Designing a nanobody against FliW, one side chain at a time

This site on the flagellar assembly factor FliW, from a Gemmatimonadota bacterium, mixes hydrophobic side chains with acidic loops and exposed backbone. A binder has to cover the greasy parts without stranding polar groups that would otherwise bond with water. The binder here is a nanobody, and each variant is compared with the incumbent, the best design so far. All structures and binding effects are computational predictions that only experiments could confirm.

Target sequence: MSTPVAATLDDRLTISSDLLGALEIPAHDIVRFPGGLYGFPECRAFVLLPAARDGFFWLQSTDYSTLSFLLADPFVWFPEYHIDLDDADLARLGSNDPQHLLVLAIVTMPAGAGDPCTANLHAPLLINVREHTAHQSIRPDDGYGIREPFYLEQPPAESDVVGAL

Starting nanobody: EVQLVESGGGLVQPGGSLRLSCVGSGRSLSSFNVGWYRQAPGQEPEFLARITTLGGTAYADSVKGRFTISRDLAKSTVYLQMDYLKPEDTAVYYCNARSPLSSYSAWGQGTQVTVSS

Numbering is sequential along each chain and follows no antibody scheme. In the starting model, the nanobody's CDR2 lies against target D73, F75, V76 and L102, while CDR3 runs alongside target H82 to L85. Framework residues meet the target's C-terminal tail.

The first replacement is R98→H in CDR3, where the arginine only grazes target P79 and E80. The variant is predicted to bind much more weakly. Histidine brushes target P79, Y81 and H82, while binder Y37 and S103 lose their packing against target V161 and H82, respectively. Histidine is mostly neutral, so it may forfeit an attraction between arginine and this acidic surface.

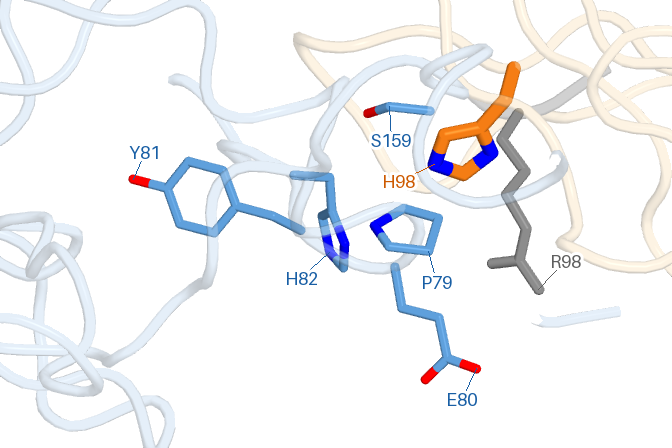
R98→H near target P79, E80, Y81 and H82, with the old side chain in gray, the new one in orange and target residues in blue. Here and below, any dashes link polar atoms that lie close in one sampled model; the discussion ignores those that don't recur across predictions.

R98→L puts a hydrophobic side chain in place of the same arginine beside target P79 and E80. The predicted loss is again large. Leucine finds no lasting contact, and some framework packing on the target's tail disappears. This too suggests that the charge matters even without close contact.

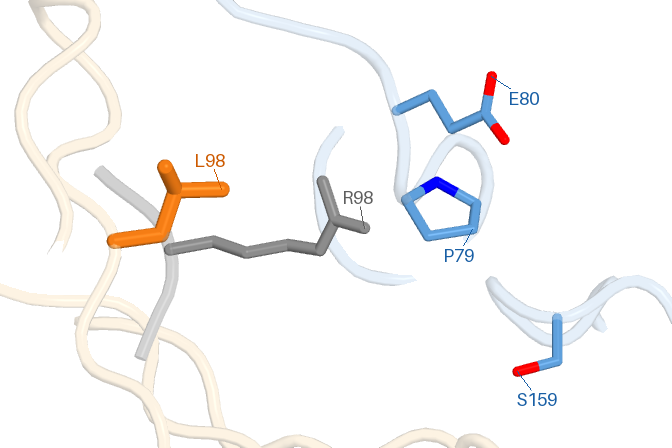
R98→L with target P79, E80 and S159.

Further along CDR3, S102→L replaces a serine whose backbone forms a hydrogen bond with the backbone of target I83. This variant is expected to be a weaker binder. Leucine only skims target H82 and I83, the bond is gone, and binder S103 no longer rests on H82. A larger side chain may keep the two backbones from lining up.

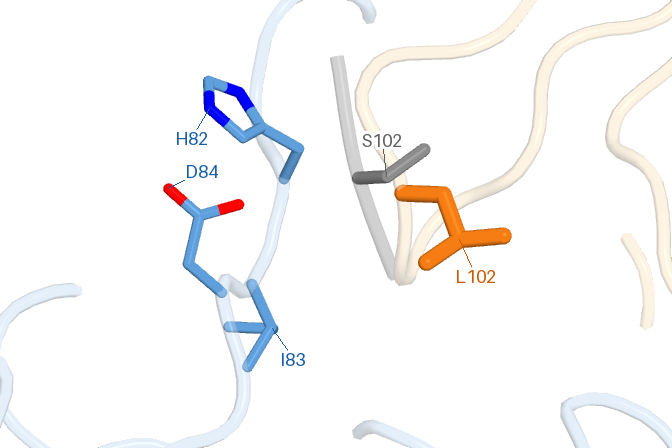
S102→L with target H82, I83 and D84.

S102→F tries an aromatic ring at the position paired with target I83. It is predicted to be severely damaging. The variant cannot be placed reliably on the target, so there are no new contacts to interpret, although bulk is again a plausible cause.

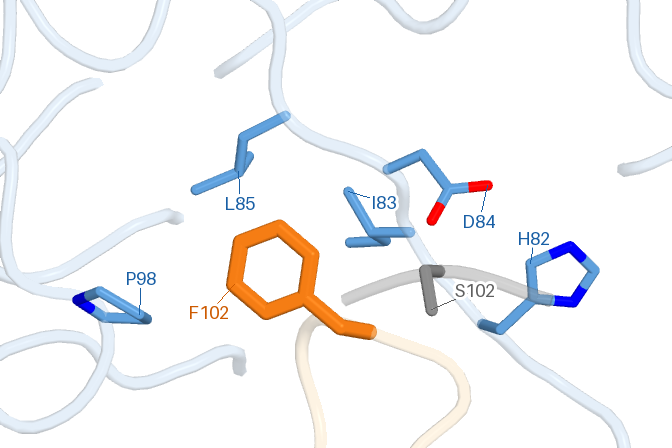
S102→F with target H82, I83, D84, L85 and P98.

With S102→Y, the serine bonded to target I83 becomes a ring bearing a hydroxyl. The result is a predicted loss. Tyrosine packs against target L85, and binder L101 gains a backbone hydrogen bond to that same residue. These additions apparently do not repay the cost of fitting a large side chain here and giving up the bond to I83.

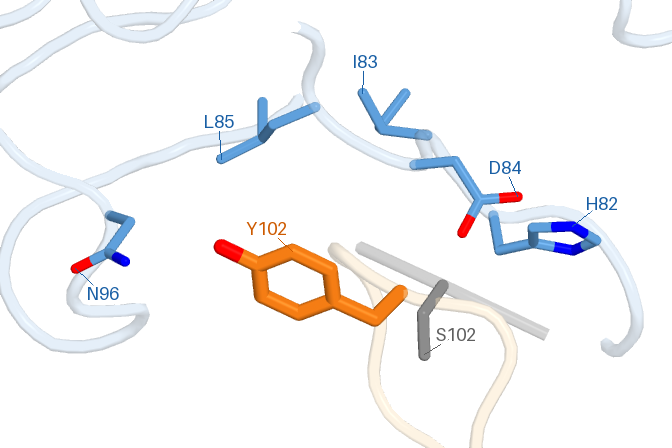
S102→Y with target H82, I83, D84, L85 and N96.

Next door in CDR3, L101→F changes a leucine that rests on target L85 and P98. The variant is predicted to bind more tightly and becomes the incumbent. Phenylalanine keeps both contacts and also reaches target I83, V103 and the target's own L101. The broader ring probably fills this hydrophobic patch more completely, enough to outweigh some lost framework packing on the tail.

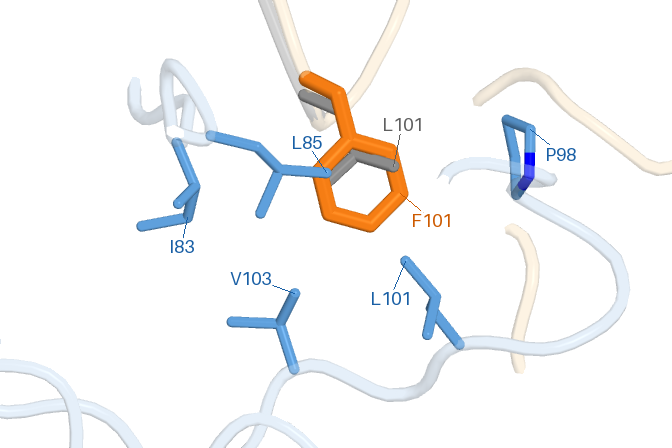
Binder L101→F with target I83, L85, P98, L101 and V103.

With F101 carried forward, R98→Q replaces the arginine, now lightly touching target P79, E80 and L165, with a neutral polar residue. Much weaker binding is predicted. Glutamine holds no steady contact, and the nanobody shifts, gaining some framework packing on the tail. Polarity alone seems a poor substitute for arginine's charge and reach.

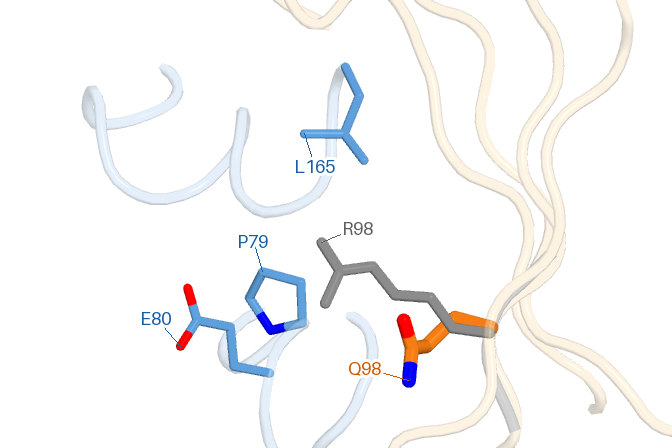
R98→Q with target P79, E80 and L165.

In CDR2, Y59→Q alters a residue whose backbone forms a hydrogen bond with target Q154. The replacement is predicted to be tolerated but brings no gain, so the incumbent stays. The nanobody repositions, and glutamine has no persistent partner. The bond to Q154 may contribute little, or the new orientation may compensate for it.

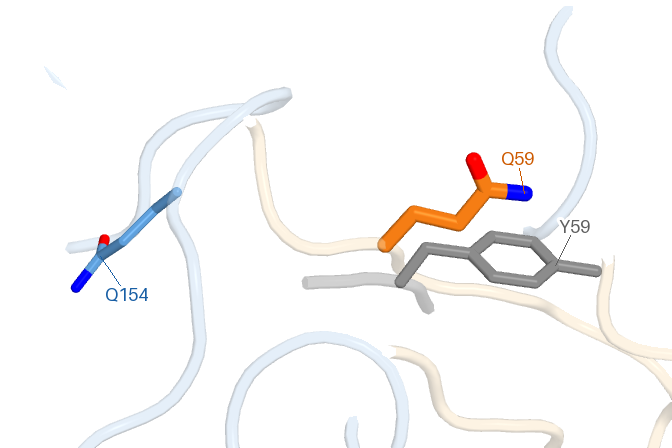
Y59→Q with target Q154.

S103→T adds a methyl group to a CDR3 serine in glancing contact with target H82. A large predicted loss follows. Threonine packs against H82, but the nanobody's placement changes. Branching close to the backbone may favor a different loop shape, though the contacts themselves do not explain the loss.

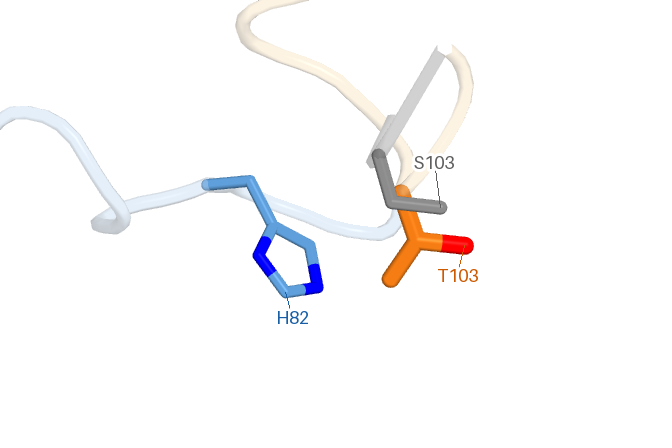
S103→T with target H82.

P100→Y replaces a CDR3 proline that lies against target F75 and shares a backbone hydrogen bond with target I83. The variant is expected to be a far weaker binder. Tyrosine retains both interactions, packs against target P98 and V103, and bonds to the backbone of P98, while the nanobody moves and gains contacts with the tail. One reading is that the ring fits only by displacing the binder from a better position, so a longer list of contacts can mislead.

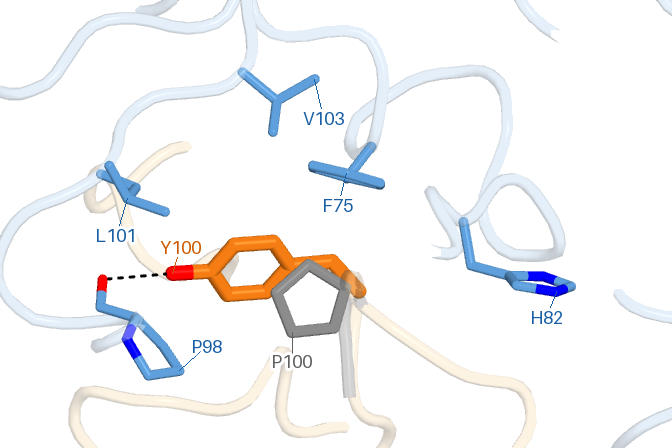
P100→Y with target F75, H82, P98, L101 and V103.

The neighboring replacement, S99→L, enlarges a serine that just reaches target H82. It is predicted to be highly damaging. No dependable bound arrangement emerges, which leaves the cause uncertain. The loop may need a small residue here to hold its shape.

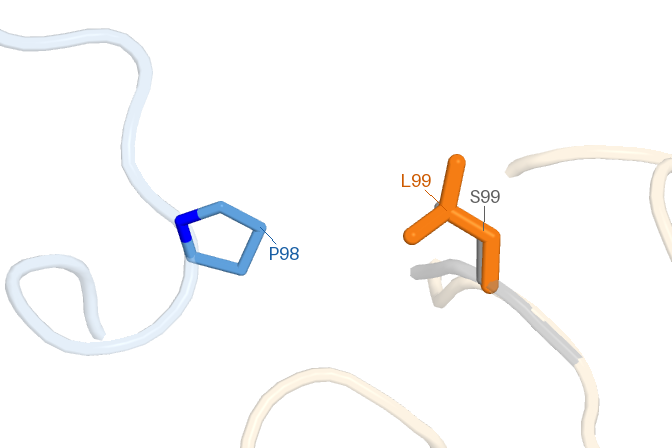
S99→L, overlaid on the incumbent's pose, with target P98.

F101→Q puts an amide in place of the ring nestled among target I83, L85, P98, L101 and V103. Predicted binding weakens sharply. Glutamine keeps only L85 and P98, and the nanobody shifts, with binder R98 gaining a salt bridge to target D160 and binder P45 packing on the tail. A polar group probably suits this patch poorly, since hydrophobic side chains cannot replace its hydrogen bonds to water.

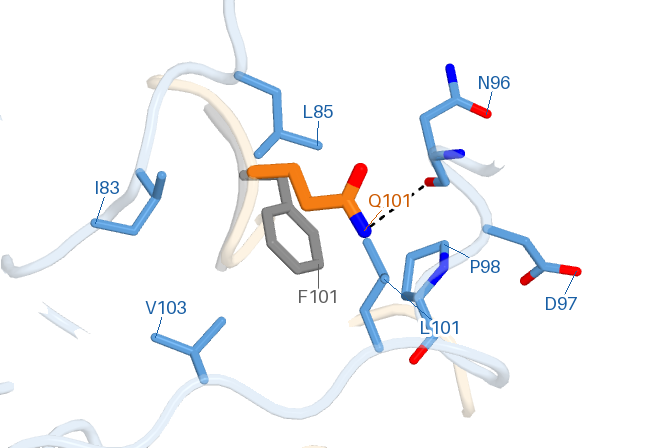
F101→Q with target I83, L85, P98, L101 and V103.

Back in CDR2, G56→H adds a side chain where glycine makes faint contact with target D73 and V76. The predicted loss is large. The variant has no trustworthy placement, so contacts offer no explanation. There may be too little room for a ring, or the turn may rely on backbone angles that glycine adopts most easily.

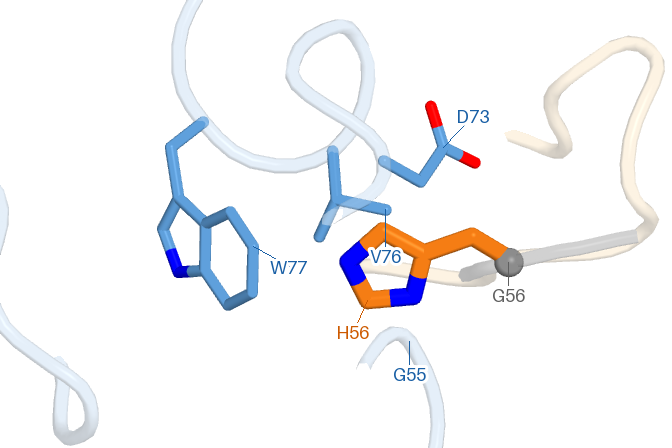
G56→H, overlaid on the incumbent's pose, with target G55, D73, V76 and W77.

In the same loop, T53→R replaces a threonine that has no stable contact with the target. This is predicted to be advantageous, and the variant, carrying both R53 and F101, becomes the incumbent. Arginine forms a hydrogen bond with the backbone of target L101. Its length probably lets it span a gap that threonine cannot, with no existing contact to sacrifice.

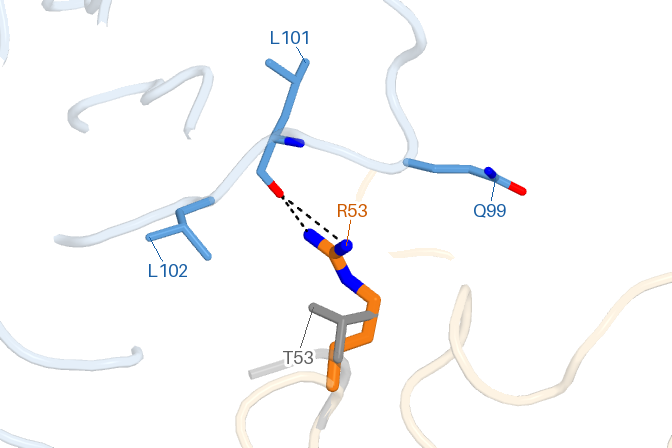
T53→R with target Q99, L101 and L102.

S102→Y is now tried on this incumbent, in which the serine only brushes target H82, I83 and D84. The variant is predicted to bind more weakly. Tyrosine makes the same light contacts, so they do not account for the difference. Because the serine already lacks its steady bond to I83, the result points to a broader preference for a small residue here.

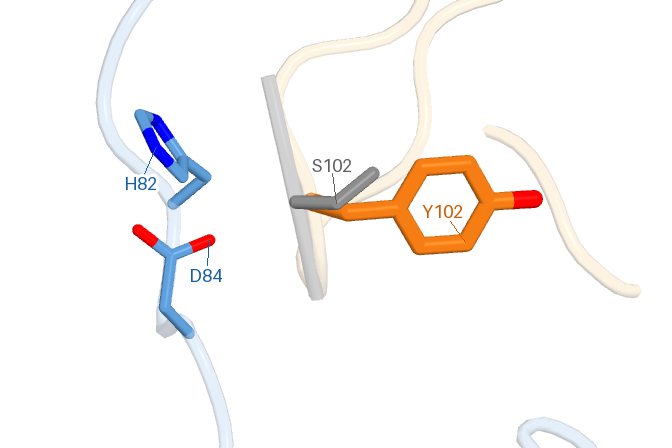
S102→Y with target H82 and D84.

F101→W enlarges the ring that, in this incumbent, sits against target L85, L101 and V103. Predicted binding is essentially unchanged, and phenylalanine stays. Tryptophan covers those residues along with target I83 and P98. The patch seems to accept either aromatic, with phenylalanine already capturing most of the benefit.

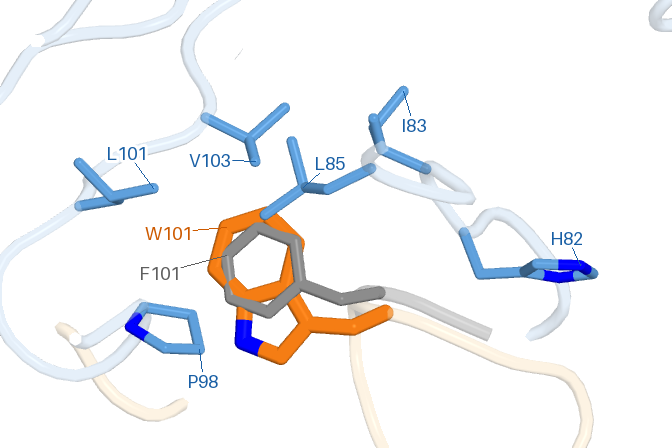
F101→W with target I83, L85, P98, L101 and V103.

P100→S puts a small polar residue in place of the proline that meets target F75 and the backbone of I83. It is predicted to be tolerated, without displacing the incumbent. Serine preserves both the packing and the hydrogen bond. Set beside the tyrosine result, this suggests that compactness matters more here than proline's rigidity.

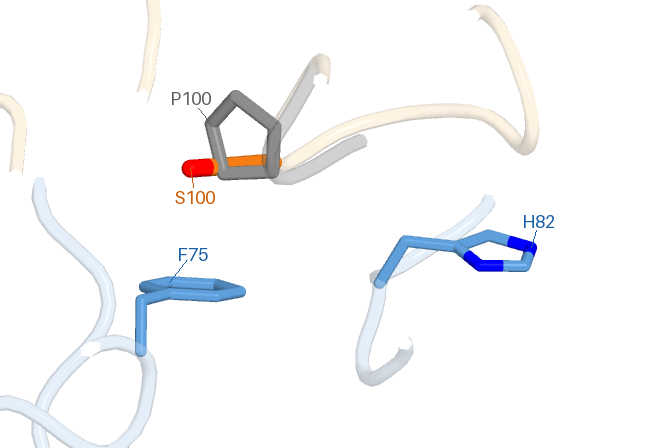
P100→S with target F75 and H82.

R98→W brings a large aromatic to the position where arginine skims target P79 and E80. This variant is expected to be a much weaker binder. Tryptophan bonds to the backbone of P79, but the nanobody shifts and its CDR1 residue N33 loses its packing on target F75. All four substitutes for R98 lack its full positive charge, which makes electrostatics a plausible, though unproven, common cause.

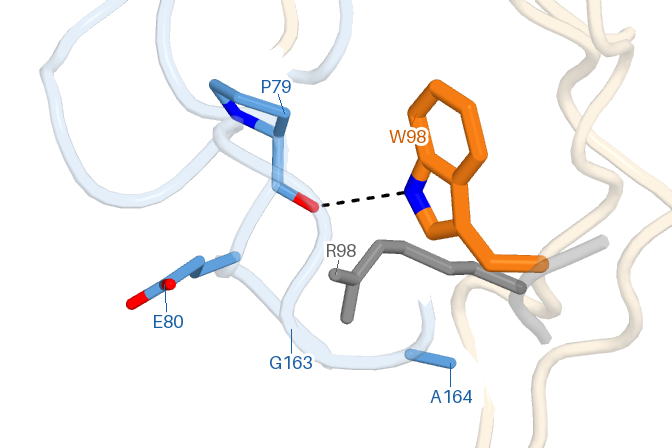
R98→W with target P79, E80, G163 and A164.

The best design overall carries L101→F and T53→R. It is predicted to bind much more tightly than the starting nanobody, and its interface is modelled with confidence.

Final nanobody: EVQLVESGGGLVQPGGSLRLSCVGSGRSLSSFNVGWYRQAPGQEPEFLARITRLGGTAYADSVKGRFTISRDLAKSTVYLQMDYLKPEDTAVYYCNARSPFSSYSAWGQGTQVTVSS

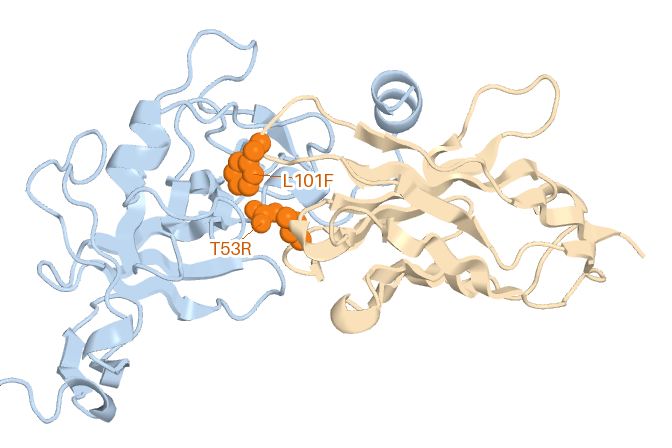
The final complex, with the target in pale blue, the binder in pale orange and the side chains from T53→R and L101→F as orange spheres.

The predictions favor a binder that holds FliW mainly through CDR2 and CDR3. Binder position 101 calls for an aromatic ring against target L85, L101 and V103, and position 53 benefits from a long hydrogen bond donor, arginine, that reaches the backbone of target L101. Position 100 suits a compact residue, proline or serine, that lies on target F75 and pairs with the backbone of target I83. Binder N33, R50, T52 and L54 complete the contact around target D73, F75, V76, P79 and L102, and framework K64 bonds to the backbone of target Q154, though no variant tests these five.

The predictions also favor keeping the binder's R98, despite its sparse contacts, and its small residues G56, S99, S102 and S103. They argue against adding bulk at those small residues or at position 100, and against a polar side chain such as glutamine on the hydrophobic patch. Extra contacts deserve particular caution when the nanobody has to shift to make them.